# Reviewing a nanobody interface with sporulation protein YabP

The site on YabP, a sporulation protein from the Terrabacteria group, posed a mixed chemical problem. Its two stretches of strand and short loop offered backbone groups for hydrogen bonding, with hydrophobic side chains set among charged ones. A nanobody had to cover the greasy parts without stranding the polar ones.

Target sequence: MEFEHKMEGQTQIVTLKNRKNLEITGIKKIESLNSEEFFIHTNLGDMLVRGEQLEMQHLDIEKGILWINGLVYSIEYVESLKKNKNKSSFMGKLFK

Starting nanobody: EVQLVESGGGLVQAGGSLRLSCVASGITEPLWQTAWYRQPPGNERDWVATIVGDVTAYADSVKGRFTVSRDNAKNTLYLQMNSLEPEDTATYYCWDNDNKIWGQGTLVTVSS

This is the structural model for those sequences.
Amino acid sequence: MEFEHKMEGQTQIVTLKNRKNLEITGIKKIESLNSEEFFIHTNLGDMLVRGEQLEMQHLDIEKGILWINGLVYSIEYVESLKKNKNKSSFMGKLFK
Amino acid sequence: EVQLVESGGGLVQAGGSLRLSCVASGITEPLWQTAWYRQPPGNERDWVATIVGDVTAYADSVKGRFTVSRDNAKNTLYLQMNSLEPEDTATYYCWDNDNKIWGQGTLVTVSS
Repeated sequence: MEFEHKMEGQTQIVTLKNRKNLEITGIKKIESLNSEEFFIHTNLGDMLVRGEQLEMQHLDIEKGILWINGLVYSIEYVESLKKNKNKSSFMGKLFK
Repeated sequence: EVQLVESGGGLVQAGGSLRLSCVASGITEPLWQTAWYRQPPGNERDWVATIVGDVTAYADSVKGRFTVSRDNAKNTLYLQMNSLEPEDTATYYCWDNDNKIWGQGTLVTVSS
């Protein structure tokens, strides 16, 4: 409830169907991606999606809409303190 | 000043092919997150295809017919459009996410 007050006026929807079809709105930029991780800047903070065989199925970046297919393990918002640690471990190569 | 300039549009018969180009100028970093959109006459601008680094994604209506690619030596994005149908008629725009800029558009008309 406290966090709802701080986020009033911002919208983002995260929909995960069958752990395989992940749809996210409010995307600003994809920092990096491969078949195991997506690191994403969103309107509500940075997000780390982990899984296997992850594929970008749809990215309307102007409207901020991303669809990821694959087996999803986790979806995590990364705060500033975690960002420094995750950035160091997340500086990997982009895979096709 | 960053600019995107599309070219390659024109009139083509159904079943034909066109290759669109989008040349970026004034950029200081290689293109990273770019996309093609299209605006059919009298309609809203619709997403067509995106390339992030070397990874691509396509709208369902164009999968298997359109291919997006990038040549960073020329700062150019391409859209290869095959098996064109009349519903592909639109003004095509490129978008660069890092600079938040559109190109001017190039008109594609597909006749039946």

Numbering is sequential along each chain, with no antibody scheme applied. The site comprised target Lys28 to Leu33 and Met56 to Glu62. All structures and outcomes here were computed by structure prediction, and none was measured in a laboratory. Each step mutated the best design up to that point, the parent sequence, and was compared with it.

## Step 1: V52F and N97F

Binder Val52 in CDR2 lay against target Met56, while Asn97 in CDR3 hydrogen-bonded to the backbone of target Lys28 and touched Ile61. With phenylalanine at both positions, the design ranked far worse and had no reliable binding pose. The rings may have been too bulky, and phenylalanine could not supply asparagine's side-chain hydrogen bond.

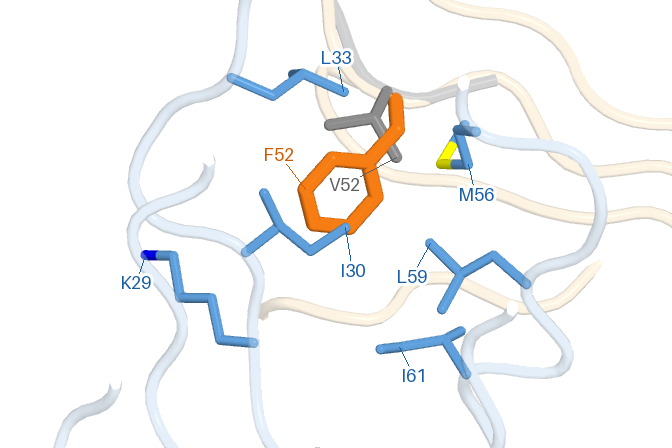
V52F, laid onto the parent's pose near target Ile30, Leu33 and Met56, with the old side chain gray, the new one orange and target residues blue. Throughout, dashed lines are the polar contacts of just the one model drawn; the text goes by what most predictions agree on, which may be fewer bonds.

## Step 2: A57D and D98F

Binder Ala57 in CDR2 touched target Met56 and His58, and Asp98 in CDR3 formed a salt bridge with target Lys29. The pair ranked far worse, leaving the nanobody's placement uncertain. A charge beside methionine could have been costly, as could the swap of a salt bridge for a ring, but the effects were not separated.

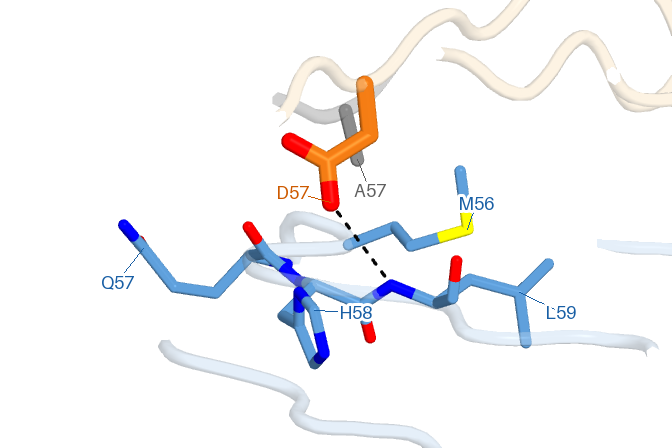
A57D beside target Met56, Gln57, His58 and Leu59.

## Step 3: Y58E and N97K

Binder Tyr58 in CDR2 only grazed target Gln57, whereas Asn97 engaged Lys28 and Ile61. This variant ranked worse. Glu58 remained peripheral, and Lys97 touched both Lys28 and Ile61 and hydrogen-bonded to their backbones, but binder Asp98 lost its salt bridge to Lys29. Adding positive charge near the target's lysines may have outweighed the new contacts.

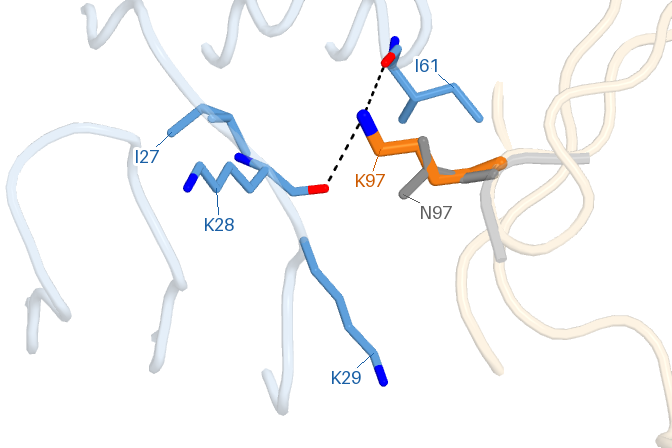
N97K with target Ile27, Lys28, Lys29 and Ile61.

## Step 4: Q33W and T50I

Binder Gln33 in CDR1 rested against target Lys29 and hydrogen-bonded to the Ile30 backbone. Thr50 in CDR2 touched target Leu59 and bonded to its backbone. The mutations ranked far worse and yielded no dependable complex. Both added bulk and removed a polar group facing a target strand, so either could have been responsible.

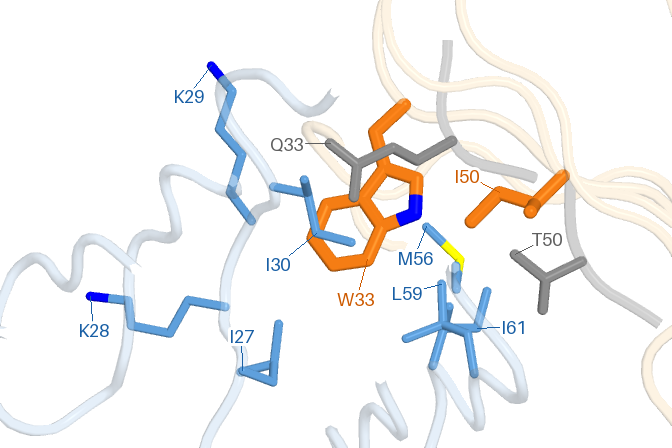
Q33W and T50I among target Lys29, Ile30, Met56, Leu59 and Ile61.

## Step 5: W32Y, Q33L and N97D

Binder Trp32 in CDR1 and its neighbour Gln33 both hydrogen-bonded to the backbone of target Ile30, and Asn97 did the same at Lys28. The result was a far worse ranking, without a trustworthy pose. Altering these backbone partners together may have loosened the hold on that strand, though no individual mutation could be blamed.

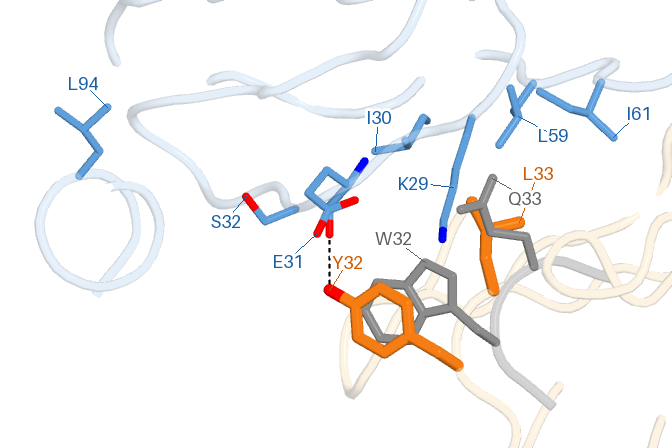
Q33L and W32Y near target Lys29, Ile30, Glu31, Leu59 and Ile61.

## Step 6: D98S

This mutation replaced the CDR3 aspartate that paired with target Lys29. The ranking was essentially unchanged, and the parent sequence was retained. Ser98 made no lasting contact with the target, which suggested that the salt bridge contributed little, as is common for ion pairs exposed to water.

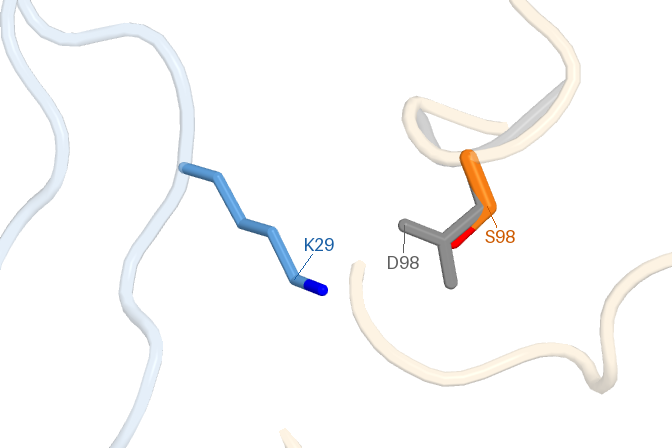
D98S next to target Lys29.

## Step 7: W32G, D54S and D98N

Binder Trp32 bonded to the target Ile30 backbone, Asp54 in CDR2 had no persistent contact, and Asp98 paired with Lys29. Together the mutations ranked far worse, and no clear pose emerged. Since the salt bridge had proved dispensable, W32G was the leading suspect: glycine removed a large ring and could have made CDR1 more flexible.

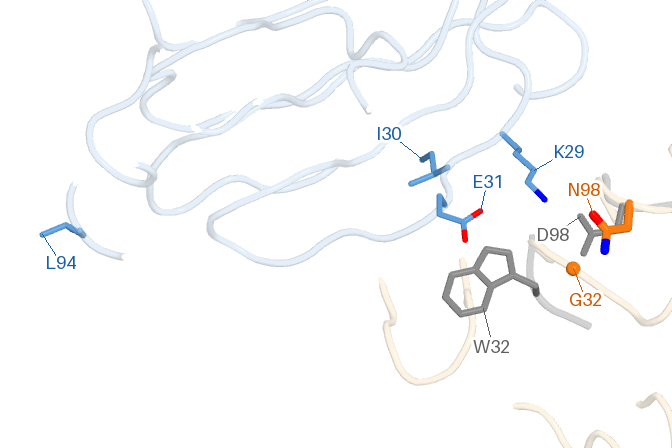
W32G and D98N near target Lys29, Ile30 and Glu31.

## Step 8: T50Q

Binder Thr50 met target Leu59 through both close contact and a hydrogen bond to its backbone. Glutamine ranked far worse, with the complex no longer confidently placed. Although it could also form hydrogen bonds, its amide sat farther out than threonine's hydroxyl. Together with step 4, this suggested that the position needed a polar group on a short side chain.

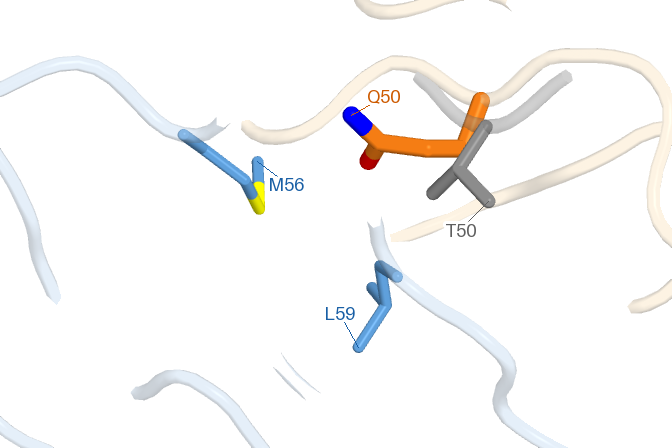
T50Q beside target Met56 and Leu59.

## Step 9: W32Y

Here the binder tryptophan that hydrogen-bonded to the target Ile30 backbone was changed alone. Tyrosine ranked better, and the variant became the parent sequence. Tyr32 only brushed Ile30 and Glu31, and binder Val52 lost its contact with Met56, so the contacts did not explain the gain. The smaller ring may simply have been easier to accommodate.

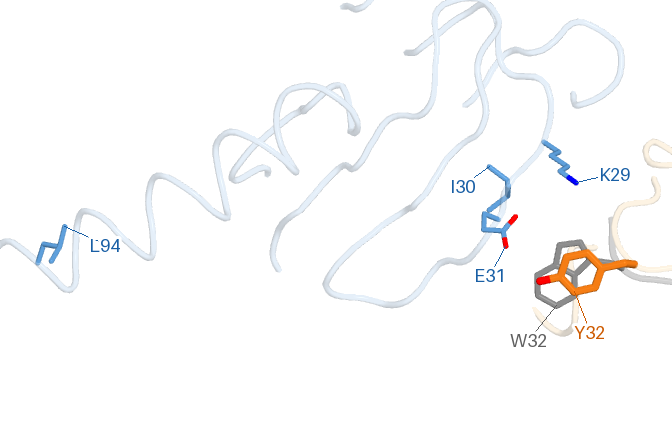
W32Y near target Lys29, Ile30 and Glu31.

## Step 10: W95P

Binder Trp95, at the base of CDR3, lay against target Glu62 in the new parent sequence. The proline variant ranked far worse and lacked a credible pose. Proline removed both the broad aromatic surface and a backbone NH, so it may have disturbed the nanobody's own strand as well as the interface.

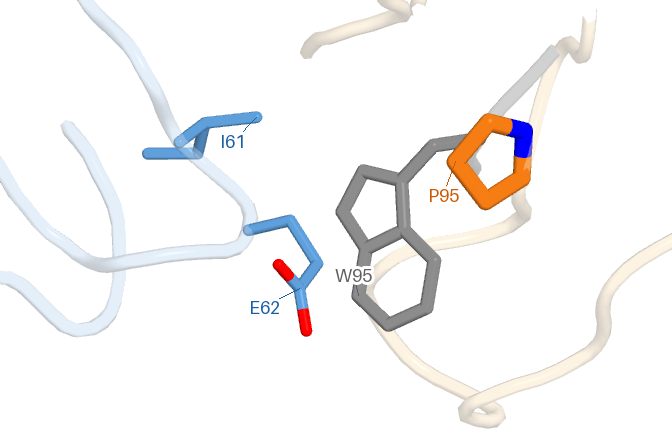
W95P, laid onto the parent's pose beside target Ile61 and Glu62.

## Step 11: V55M and N97W

Binder Val55 in CDR2 nestled against target Leu33 and Met56, and Asn97 still engaged the Lys28 backbone and Ile61. Enlarging both gave a far worse ranking and no settled placement. Crowding was plausible at either position, and an aromatic residue at 97 had also featured in step 1.

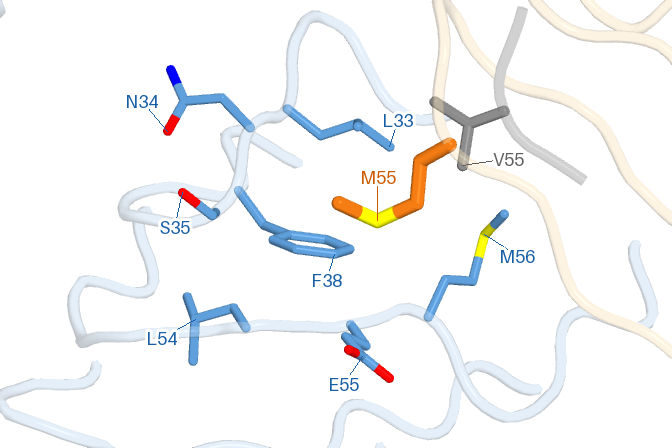
V55M among target Leu33, Asn34, Ser35, Phe38 and Met56.

## Step 12: Y32I, T50F and Y58A

Binder Tyr32 lightly touched target Ile30 and Glu31, Thr50 bonded to the Leu59 backbone, and Tyr58 skimmed Gln57. This combination ranked far worse, and its pose could not be trusted. T50F was a likely contributor, given how poorly other larger residues had fared there, although losing the ring at 32 could also have mattered.

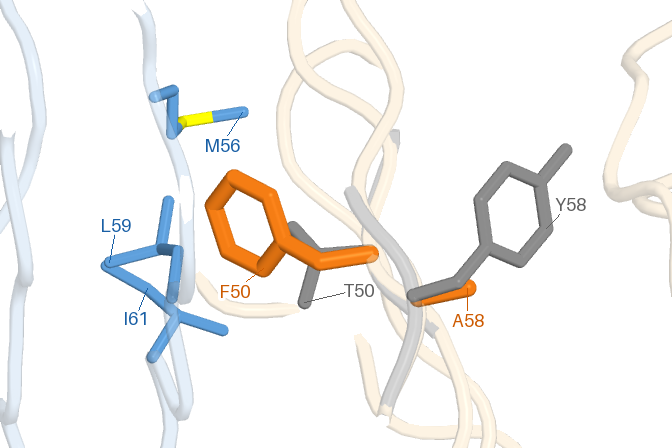
T50F and Y58A, laid onto the parent's pose near target Met56, Leu59 and Ile61.

## Step 13: Q33L and V55A

Binder Gln33 touched target Lys29 and Ile30 and bonded to the Ile30 backbone, while Val55 contacted Leu33 and Met56. The double mutant ranked better and took over as the parent sequence.

Binder Leu33 gave up the hydrogen bond but reached target Lys29, Ile30, Leu59 and Ile61, spanning both stretches of the site. Ala55 kept only the contact with target Leu33. Binder Tyr32 settled against Glu31 and bonded to its backbone, framework Arg45 gained a salt bridge with Glu62, and Trp95 lost contact with Glu62. Covering the hydrophobic cluster with leucine was a plausible reason for the gain, though V55A may have shared the credit. With W32Y and Q33L now working together, N97D became the main suspect in step 5.

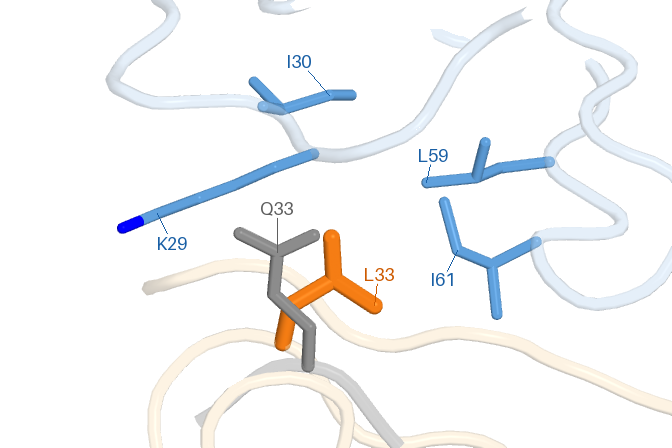
Q33L with target Lys29, Ile30, Leu59 and Ile61.

## Step 14: A55L

Binder Ala55 touched only target Leu33. Leucine in its place ranked far worse, and the prediction found no convincing pose. The neighbour was hydrophobic, but space appeared limited: alanine and valine had been accommodated, whereas neither the leucine nor the methionine variant had held a pose.

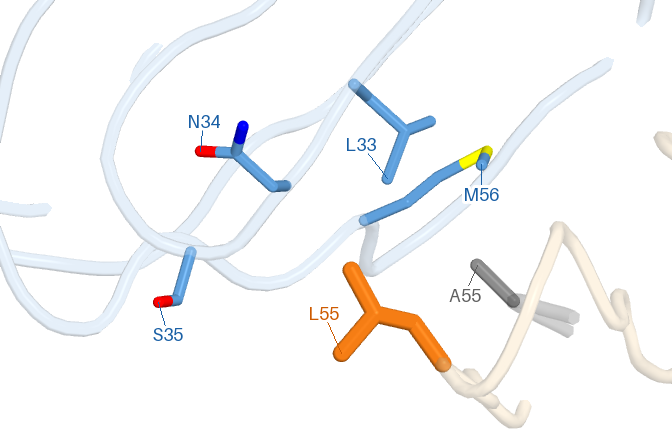
A55L beside target Leu33, Asn34, Ser35 and Met56.

## Step 15: L33T and Y58W

Binder Leu33 contacted target Lys29, Ile30, Leu59 and Ile61, and Tyr58 lay at the fringe near Gln57. A worse ranking followed. Thr33 reached only Ile61, and Trp58 remained marginal. The contact of binder Tyr32 against Glu31 and the Arg45 salt bridge to Glu62 were also lost. Threonine was probably too short and polar to cover the cluster.

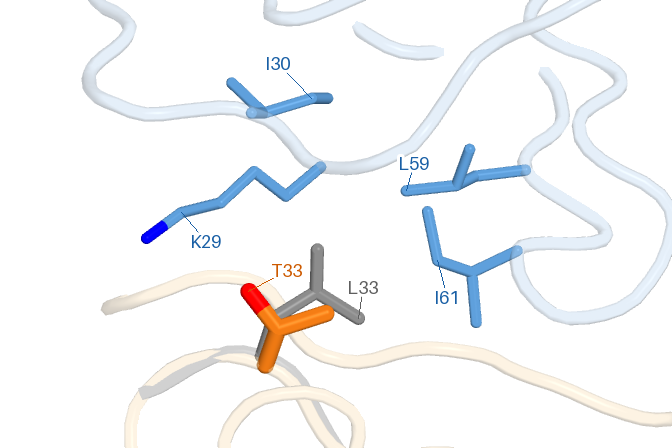
L33T with target Lys29, Ile30, Leu59 and Ile61.

## Step 16: T34S, A57T and Y58G

Binder Thr34 in CDR1 had no stable target contact, Ala57 lay along target Met56, Gln57 and His58, and Tyr58 just reached Gln57. The triple mutant ranked better, and all three mutations were carried forward.

Thr57 kept alanine's contacts and added a hydrogen bond to the Gln57 backbone. Ser34 stayed off the target, Gly58 remained marginal, and binder Tyr32 lost its bond to the Glu31 backbone. A small hydroxyl-bearing residue beside the strand offered the most direct explanation, but A57T was not tested alone.

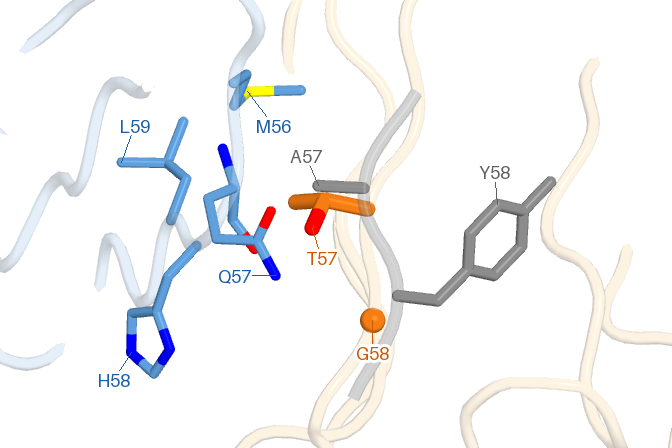
A57T and Y58G along target Met56, Gln57, His58 and Leu59.

## Step 17: N97F

Binder Asn97 still hydrogen-bonded to the target Lys28 backbone and touched Ile61. On its own, phenylalanine ranked far worse and left no well-defined complex, so this mutation might have sufficed to explain step 1. The position seemed to favor a compact, neutral hydrogen-bond donor, consistent with the poorer rankings of the lysine, aspartate and tryptophan variants.

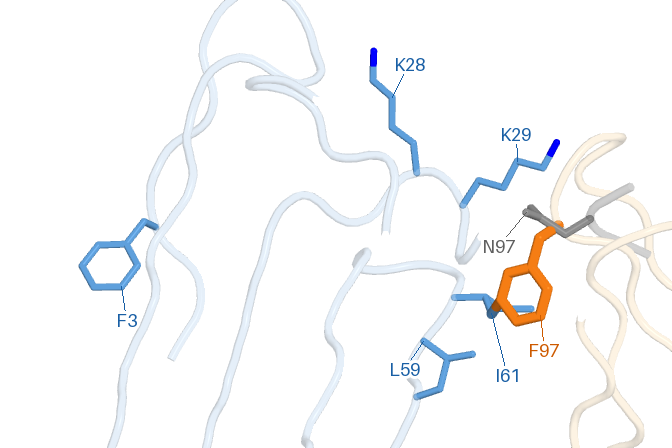
N97F near target Phe3, Lys28, Lys29, Leu59 and Ile61.

## Step 18: Y32H and T57I

Binder Tyr32 leaned on target Glu31, while Thr57 ran along Met56, Gln57 and His58 and bonded to the Gln57 backbone. The variant ranked far worse, although it retained a pose. His32 only grazed Ile30 and Glu31, and Ile57 lost both the hydrogen bond and the His58 contact. Since alanine had served without a hydroxyl, isoleucine's bulk or the histidine probably added to the cost.

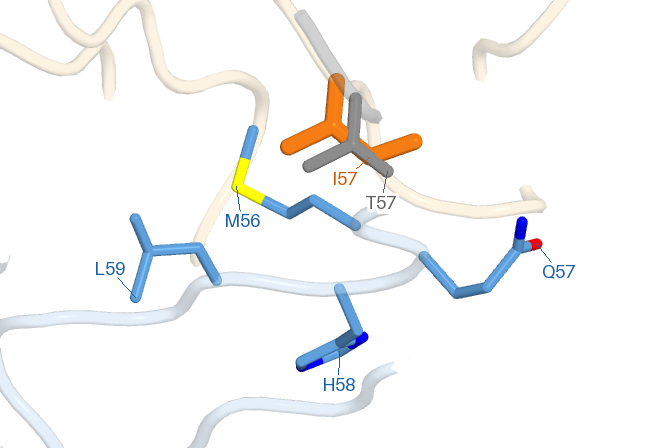
T57I beside target Met56, Gln57, His58 and Leu59.

## Step 19: G58F and W95Y

Binder Gly58 and Trp95 made only glancing contact with target Gln57 and Ile61, respectively. The design ranked about level with the parent sequence, which stayed in place. Phe58 remained peripheral, Tyr95 sat more closely against Ile61, binder Leu33 regained a lapsed contact with Lys29, and Thr57 added a bond to the His58 backbone. These gains brought no net benefit, but both rings appeared to be tolerated.

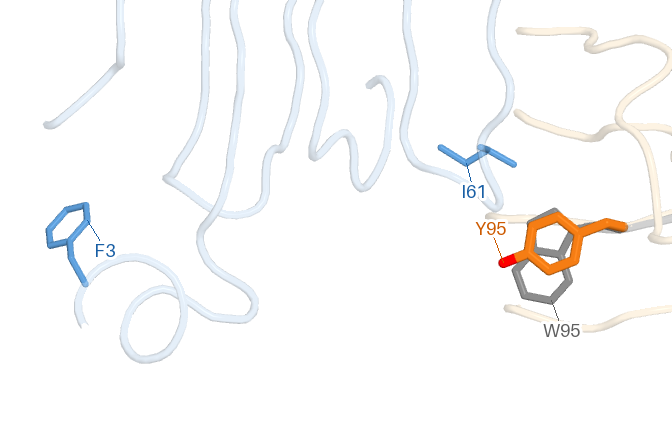
W95Y near target Phe3 and Ile61.

## The resulting design

The best design came from step 16 and carried W32Y, Q33L, T34S, V55A, A57T and Y58G. It ranked far better than the starting nanobody, and its predicted interface was confident.

Final sequence: EVQLVESGGGLVQAGGSLRLSCVASGITEPLYLSAWYRQPPGNERDWVATIVGDATTGADSVKGRFTVSRDNAKNTLYLQMNSLEPEDTATYYCWDNDNKIWGQGTLVTVSS

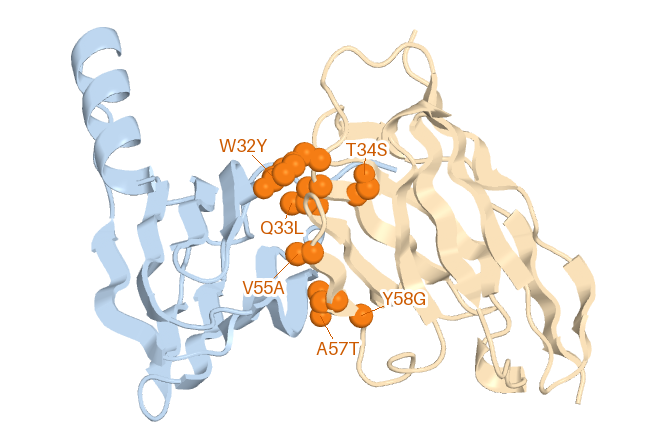
The whole final complex, with the target pale blue, the binder pale orange and side chains that differ from the start as orange spheres.

## What the predictions favor at this site

The predictions favored compact polar side chains facing the target's backbone: binder Thr50 at Leu59, Asn97 at Lys28 and Thr57 at Gln57. Single mutations supported the first two, while the case for Thr57 rested on combinations. Among these, they favored aliphatic cover, with binder Leu33 over target Ile30, Leu59 and Ile61, and Val52 against target Ile30, Leu33 and Met56. Tyrosine was preferred to tryptophan at binder position 32, beside Glu31.

The framework also carried much of the modelled interface, although it was never mutated. Binder Trp47 lay along target His58 to Asp60 and bonded to the Leu59 backbone. Tyr37 hydrogen-bonded to Asp60 and the backbones of Ile61 and Glu62, while Arg45 and Trp102 met Glu62.

The changes to avoid were larger residues at binder position 50, anything longer than valine at 55, proline at 95, aromatic rings at 97 and, less certainly, charge at 97 or 57. Position 58 appeared permissive, and the salt bridge from Asp98 was dispensable. Overall, the predictions favored side chains sized to the available space over added bulk or extra contacts.